The starting design is a 68-residue minibinder modelled against a bacterial N-acetyltransferase of the RimJ/RimL family. All structures and binding effects here are computed, and none has been measured.

Target: MILETKRMILRQLTMDDVDNLLLIFRDPIAMEHYPSTKDVAETKSWIQWNLNLYANNGYGLWAAIDKKSGEFLGQVGLTPQEVEQVIEIEIGYLFVRKFWGKRFATEGALACREYGFHELNRNRLISLPDPLNLASRRVAEKIGMVLEKEVTKWNKQVLVYAVHKDY

Starting binder: SEKELIKEFKSFVENGGKMTEEIAKEFIEKFKELKDSPELISEIGNAMFYFPENFSPEVVKLFYEFLK

Co-folded model of the target and the binder:
Amino acid sequence: MILETKRMILRQLTMDDVDNLLLIFRDPIAMEHYPSTKDVAETKSWIQWNLNLYANNGYGLWAAIDKKSGEFLGQVGLTPQEVEQVIEIEIGYLFVRKFWGKRFATEGALACREYGFHELNRNRLISLPDPLNLASRRVAEKIGMVLEKEVTKWNKQVLVYAVHKDY
Amino acid sequence: SEKELIKEFKSFVENGGKMTEEIAKEFIEKFKELKDSPELISEIGNAMFYFPENFSPEVVKLFYEFLK
């Protein structure tokens, strides 16, 4: 267990989470703002990338597990991201579609914000939503982020939302 | 420099370059002193996520074994 929220436990991903992540990655509606859905092999690669992040940085995207039911709700966490030649720490969130509209993403993202400020000692955290991903933008706003700019990353336009630690 | 090497990798992928095992090994050799770099780890992950067509499962394994 990495973090606990009111309704969720956040834990590291493992290779046992392939089918859990496929609930998101094979859903074309959930993946609307990403280049494509992902198959089993691509999902295993995603898990391995997070395992490398945990080992090298001590953080990454975590599995969000419902405390009451034990169900996999989605993934939420922190990743390093290069933006305009500066390394930022991004809060990322992507949840199983049947759990949308229940504020799980906001709850998890808020917990990750506090983790980034207090455990990782960051003074600034970002989110990089697609401009058309209104739901992702609302989550960023609900955790106190403010739109700063639009940038190009990997041939794609993304917004930079940011929040600064008080003080 | 670290930034120049990472920029070379990003440009290769962004311009539609096919990441063969041979090319991946060449990048890995260039990156060997950077395996703990948060920027490098992030950009490798971004490349695989946004340009999955360029990375076969075998190539993905090469990069992740390098980063272990």
């Amino acid at each position: 267990m990495i973090l606990e929220t009111k309704r969720m436990i956040l834990r590291q991903l493992t290779m046992d989470d392939v089918d859990n992540l496929l609930l998101i990655f094979r859903d074309p509606i959930a993946m609307e703002h990403y280049p494509s859905t992902k198959d089993v092999a691509e999902t295993k690669s995603w898990i391995q990338w997070n395992l490398n992040l945990y080992a090298n940085n001590g953080y990454g995207l975590w599995a969000a597990i419902d405390k009451k039911s034990g169900e996999f709700l989605g993934q939420v966490g922190l990743t390093p991201q290069e933006v305009e030649q500066v390394i930022e720490i991004e809060i990322g969130y992507l949840f199983v579609r049947k759990f949308w509209g229940k504020r799980f993403a906001t709850e998890g993202a808020l917990a990750c914000r506090e983790y980034g400020f207090h455990e990782l000692n960051r003074n600034r955290l970002i989110s990089l939503p697609d401009p058309l991903n209104l739901a992702s933008r609302r989550v960023a706003e609900k955790i106190g982020m403010v739109l700063e700019k639009e940038v190009t990353k990997w041939n794609k336009q993304v917004l930079v939302y940011a929040v600064h630690k008080d003080y | 420099s670290e930034k120049e090497l990472i920029k070379e990798f990003k440009s290769f992928v962004e311009n539609g370059g096919k990441m063969t095992e041979e090319i991946a090994k060449e990048f890995i050799e260039k990156f060997k002193e950077l395996k703990d770099s948060p920027e490098l780890i992030s950009e490798i992950g971004n490349a695989m996520f946004y340009f999955p067509e360029n990375f076969s499962p075998e190539v993905v394994k090469l990069f992740y074994e390098f980063l272990k």

The binder lays helix 3 across the target. Its Ile41 rests on target Leu53 and Asn56, and its Phe49 on target Tyr34, Lys38 and Trp46. Binder helices 1 and 3 gather around target Trp154, while binder Lys10 forms a salt bridge with target Glu82. Each step changes the working design, meaning the best binder so far.

## Step 1

Phe9→Val with Phe49→Met loosens the binder's predicted hold. Binder Phe9 only grazes target Trp154, whereas Phe49 lies against target Tyr34, Lys38 and Trp46. Both rings disappear, and the variant cannot be placed reliably, so its contacts are unknown. The starting design stays.

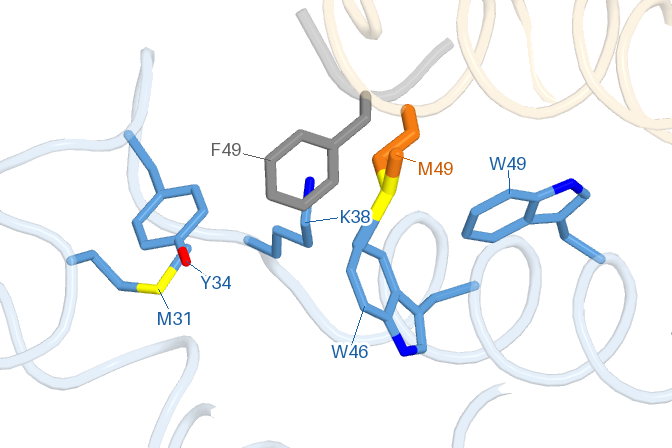
Phe49→Met near target Tyr34, Lys38 and Trp46, with the old side chain gray, the new one orange and target residues blue. These views use one predicted model apiece and draw its polar contacts as dashes; the text counts only contacts that most of the models share.

## Step 2

The computed effect of Ser42→Tyr with Tyr50→Thr is detrimental, and no dependable pose emerges. Binder Ser42 hydrogen-bonds to target Gln81 and the Pro80 backbone, where tyrosine may be too bulky. Threonine may be too short to cover target Pro35 and Trp154 as Tyr50 does. Neither is kept.

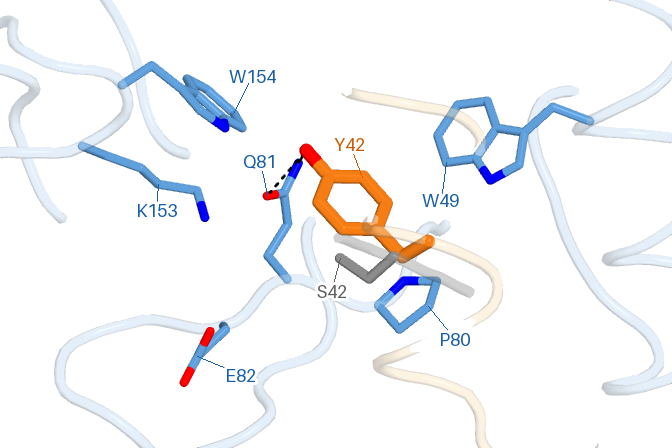
Ser42→Tyr near target Pro80, Gln81 and Glu82.

## Step 3

After Glu43→Phe, Phe49→Leu, Tyr50→Trp and Leu67→Tyr, predicted binding deteriorates. The binder gives up Glu43's salt bridge to target Lys153 and hydrogen bond to target Trp154, loses its ring at 49, and grows at 50 and 67. With the pose uncertain, no single cause stands out. All are discarded.

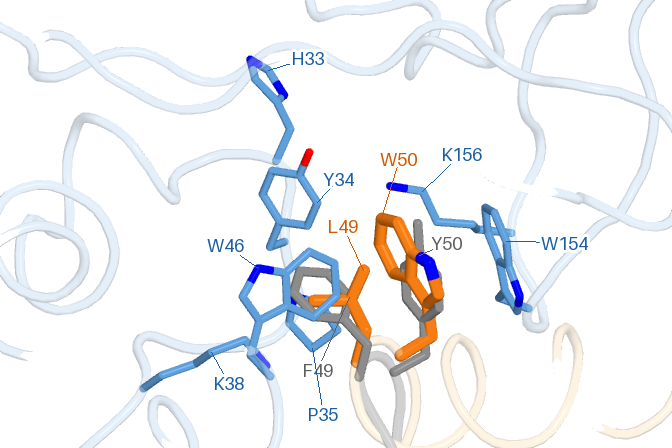
Tyr50→Trp and Phe49→Leu near target Tyr34, Pro35, Trp46 and Trp154.

## Step 4

Together, Phe9→Leu, Glu43→His, Phe49→Ile and Leu67→Asp reduce predicted affinity and leave the pose unresolved. Binder positions 9 and 67 have little contact to lose, so suspicion falls on the missing charge at 43 and the branched side chain replacing the flat ring at 49. The working design stands.

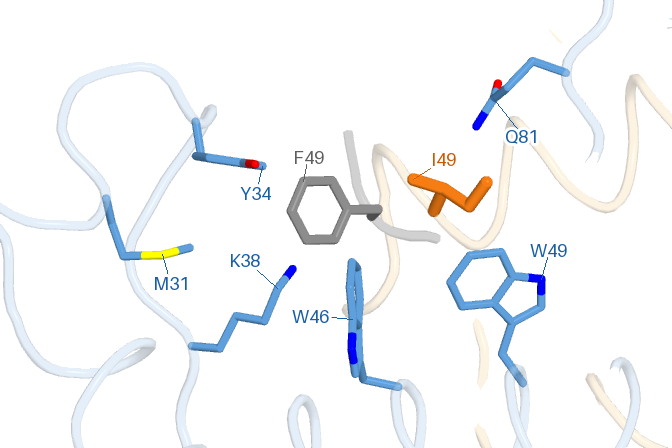
Phe49→Ile near target Tyr34, Lys38 and Trp46.

## Step 5

Pro52→Ala weakens the modelled grip and is dropped. Binder Pro52, in the loop after helix 3, merely brushes target Ser36, Lys38 and Glu42, which hardly explains why the variant has no reliable pose. Proline's rigidity may help shape the loop.

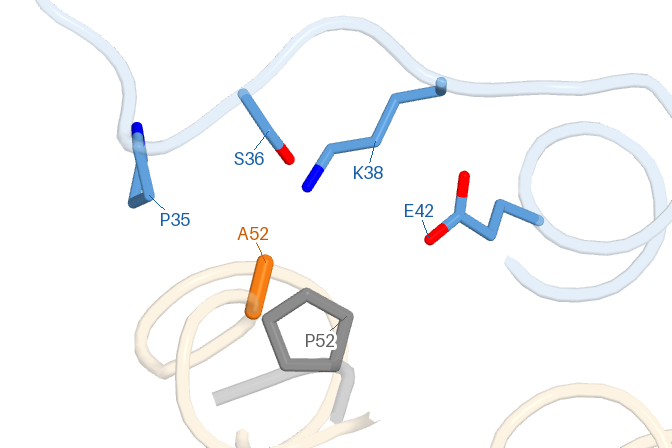
Pro52→Ala near target Ser36, Lys38 and Glu42.

## Step 6

Phe49→Met alone has an unfavorable predicted effect, again without a trustworthy pose. This change is therefore enough to do harm without its partner from step 1. Methionine is hydrophobic but flexible, and target Tyr34 and Trp46 probably prefer a broad aromatic face. Phe49 stays.

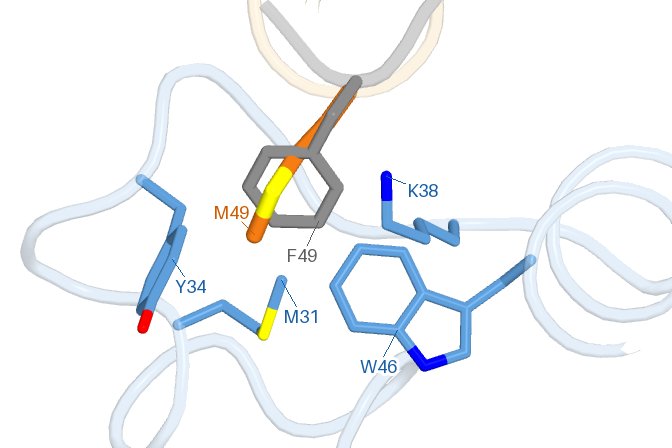
Phe49→Met near target Met31, Tyr34, Lys38 and Trp46.

## Step 7

With Asn46→Phe, computed binding remains comparable. Binder Asn46, in helix 3, hydrogen-bonds to target Gln81 and touches Trp154. Phenylalanine cannot make that bond, but leans on both residues and on target Trp49. Added packing seems to offset the lost bond, and Asn46 is retained.

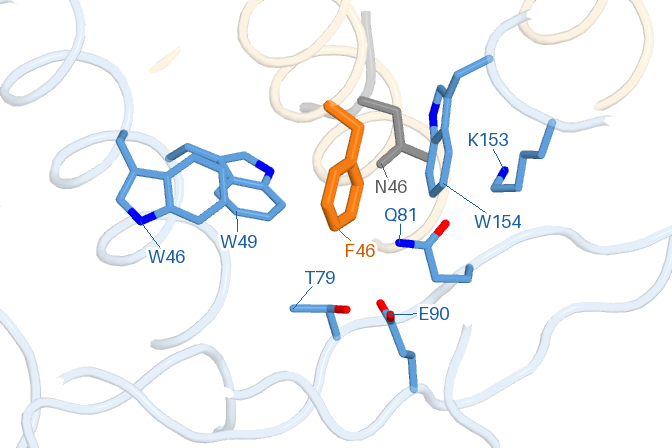
Asn46→Phe near target Trp49, Gln81 and Trp154.

## Step 8

Met48→Gln, Phe49→Trp and Leu67→Met together raise predicted affinity greatly. The binder's new tryptophan keeps the old contacts, including a backbone hydrogen bond to target Lys38, and extends to target Phe25, Met31 and Leu94. Binder Gln48 hydrogen-bonds to target Ser45, where methionine had no steady partner. Binder Met67, in helix 4, settles on target Trp49 and makes a backbone hydrogen bond with Asn52.

Fuller hydrophobic packing and a matched polar group both plausibly help, though their shares cannot be separated. All three enter the working design.

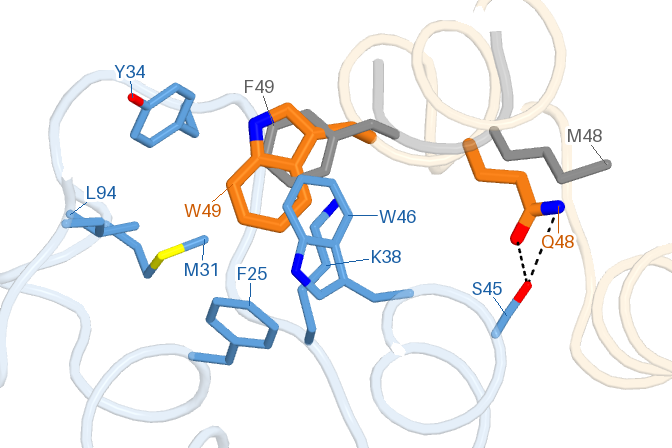
Phe49→Trp and Met48→Gln near target Phe25, Met31, Ser45, Trp46 and Leu94.

## Step 9

Trp49→Pro leaves the predicted hold far looser, with no credible pose. Proline removes the binder ring that fills the pocket around target Tyr34 and Trp46. Lacking a backbone NH, it may also distort helix 3. Tryptophan stays.

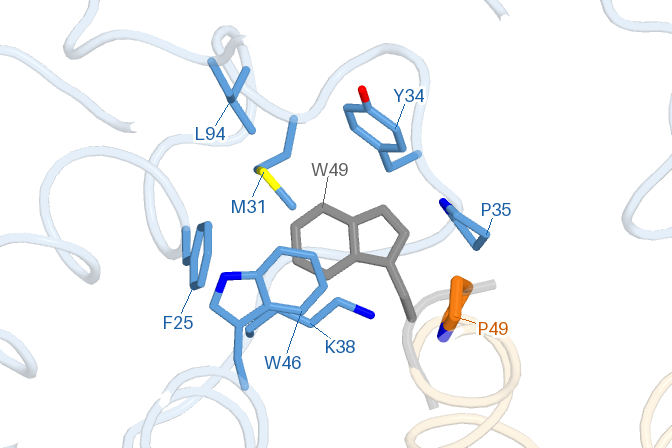
Trp49→Pro, laid onto the earlier design's pose, near target Phe25, Tyr34 and Trp46.

## Step 10

The modelled effect of Asp36→Asn is favorable, and the change is kept. This binder loop residue only skims target Asn56, before and after. A negative charge is removed, but the contacts do not explain the gain.

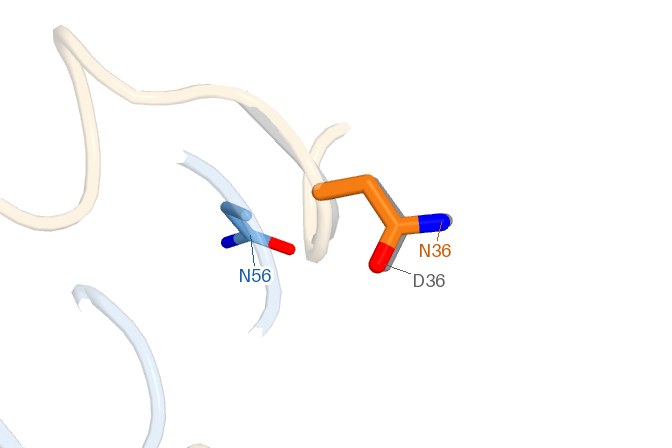
Asp36→Asn beside target Asn56.

## Step 11

Predicted binding deteriorates sharply after Glu14→Lys, Glu43→Arg and Tyr64→Leu. Binder position 14 keeps its backbone hydrogen bond to target Asn155. Arg43 turns a like-charge encounter with target Glu82 into a salt bridge, but now faces the positive target Lys153. In helix 4, Leu64 keeps target Lys44 and Gln48 but loses Met15 and Ser45, which tyrosine reaches in the working design. Binder Trp49 also slips off target Leu94.

The new salt bridge apparently cannot pay for the rest, and the set is rejected.

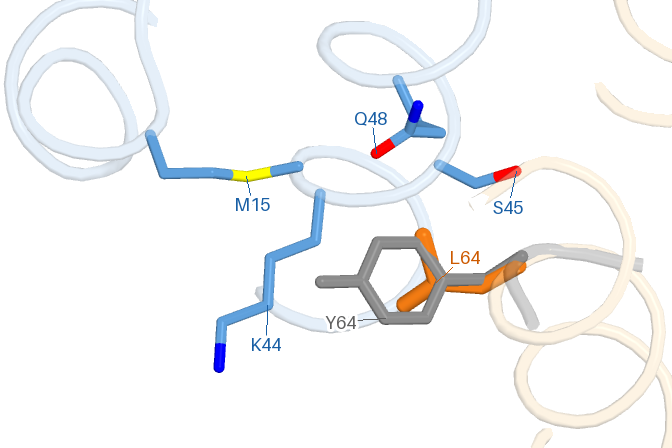
Tyr64→Leu near target Met15, Lys44, Ser45 and Gln48.

## Step 12

Glu14→Gln, Ile41→Ala and Glu43→Gln cut predicted affinity heavily, leaving the binder's placement in doubt. Alanine is probably too small to replace Ile41 against target Trp49, Asn52 and Leu53, although the two neutralized glutamates could also matter. None is kept.

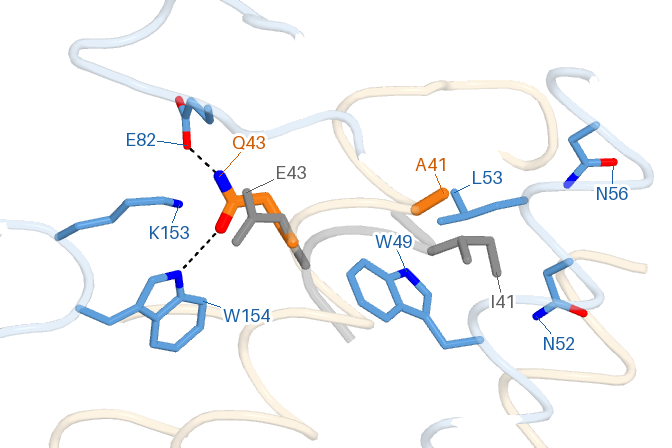
Ile41→Ala and Glu43→Gln near target Trp49, Leu53, Glu82 and Lys153.

## Step 13

Glu39→Arg, Ser42→Thr, Phe55→Tyr and Val60→Leu tighten the computed hold. Arg39 removes a negative binder charge beside target Glu82 and rests on Ile87. Thr42 trades a hydrogen bond to the target Pro80 backbone for packing on that residue. The longer Leu60, in helix 4, spreads from target Glu42 to Ala41 and Ser45, while binder position 55 stays without a steady partner.

Less repulsion and broader packing are likely contributors. All four are carried forward.

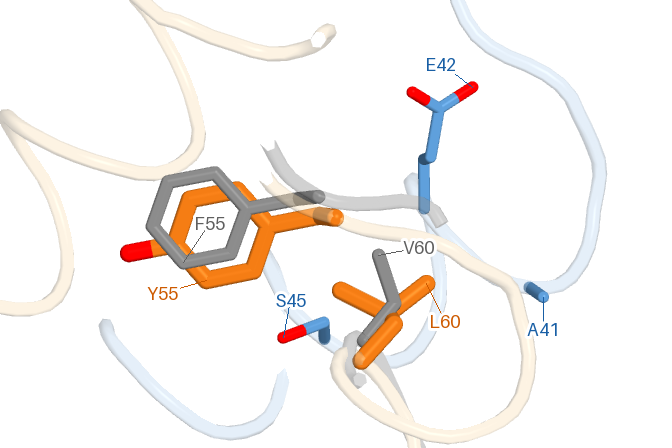
Val60→Leu and Phe55→Tyr, with target Ala41, Glu42 and Ser45.

## Step 14

The predicted effect of Glu43→Ser, Gln48→Met and Pro52→Leu is strongly detrimental, and the pose is unreliable. Methionine cannot replace binder Gln48's hydrogen bond to target Ser45. The loop loses its proline, which now sits on target Pro35, and Glu43's charge goes too. Any of these could contribute, and all are dropped.

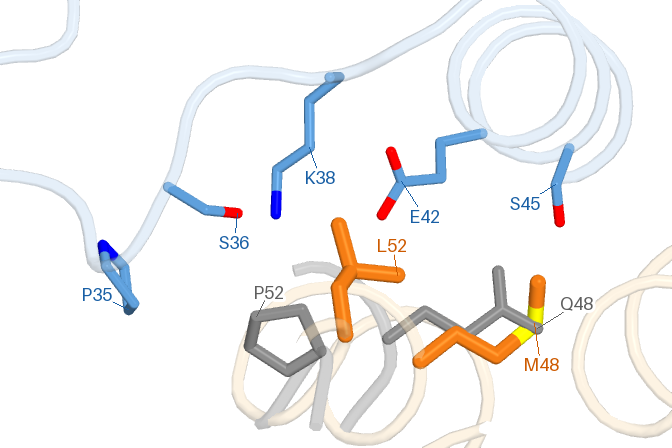
Pro52→Leu and Gln48→Met, laid onto the earlier design's pose, near target Pro35 and Ser45.

## Step 15

After Gln48→Tyr, Trp49→Leu and Met67→Gln, modelled binding falls steeply and no convincing pose remains. The binder loses its pocket-filling ring, puts a bulky group beside target Ser45, and offers a polar amide to target Trp49. The result fits a need for an aromatic residue at binder position 49, without isolating it. The working design holds.

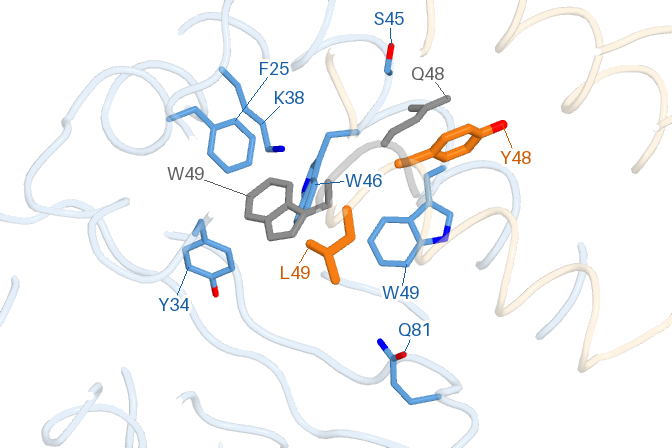
Trp49→Leu and Gln48→Tyr near target Phe25, Tyr34, Ser45 and Trp46.

## Step 16

Ile23→Glu with Lys35→Asp enhances predicted affinity, and both are adopted. Binder position 23, in helix 2, has no lasting target contact either way, and loop position 35 loses a glancing one with target Asn56. Binder Pro38 gains packing on that asparagine, while Met67 leaves target Gln48. These small shifts do not clearly explain the gain.

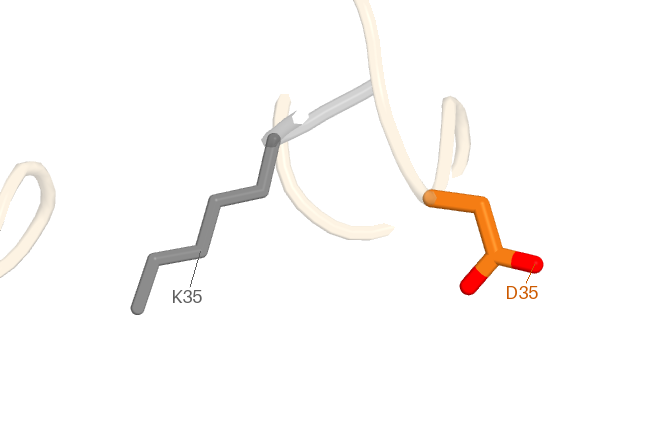
Lys35→Asp, with the old binder laid onto the new pose and no target residue close enough to draw.

## Step 17

Asn46→Tyr, Trp49→Phe and Tyr64→Phe leave the predicted hold about as it was. Binder Tyr46 adds packing on target Trp49 and hydrogen bonds to Thr79 and the Pro80 backbone. Phe49 keeps the pocket contacts except target Leu94, and Phe64 matches those of tyrosine. Gains and losses may cancel, and the changes are not kept.

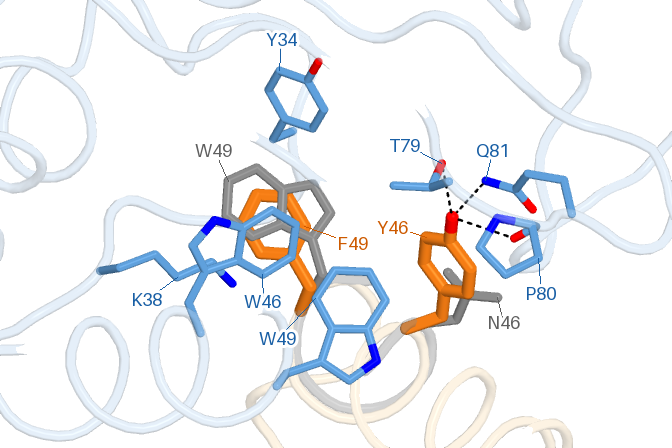
Trp49→Phe and Asn46→Tyr near target Tyr34, Trp46, Thr79 and Gln81.

## The final design

The best design is the one from step 16, which also carries the changes from steps 8, 10 and 13. It is predicted to bind far better than the start, with a confidently modelled interface in which binder Lys10 and Arg39 both form salt bridges to target Glu82.

Final binder: SEKELIKEFKSFVENGGKMTEEEAKEFIEKFKELDNSPRLITEIGNAQWYFPENYSPEVLKLFYEFMK

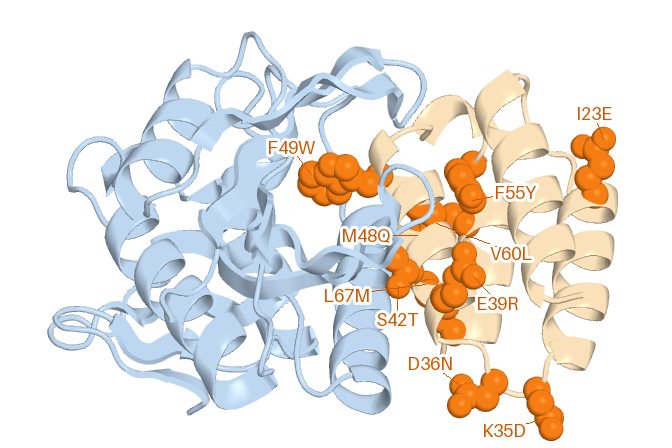
The whole final complex, with the target pale blue, the binder pale orange and side chains that differ from the start as orange spheres.

## What this target wants

The predictions favor an aromatic anchor at binder position 49, tryptophan or phenylalanine, in the pocket lined by target Phe25, Met31, Tyr34, Lys38 and Trp46. Binder Tyr50 and Phe51 cover target Trp154, and Pro52 appears to support the adjoining loop.

Along the target helix running from Ala41 past Asn52, the favored binder offers hydrophobic side chains at 41, 60 and 67, a ring at 64, and glutamine at 48 for target Ser45. Near target Pro80 and Glu82, it has a small residue at 42 and positive charges at 10 and 39. Most of these preferences are inferred from grouped changes. Binder position 46 tolerates asparagine or an aromatic ring.

The predictions argue against non-aromatic residues at binder position 49 and against replacing Pro52. They also suggest caution about shrinking Ile41 or Tyr64, and about changing Glu43: despite its like-charged neighbor, target Glu82, every variant replacing it fares worse, though always alongside other changes.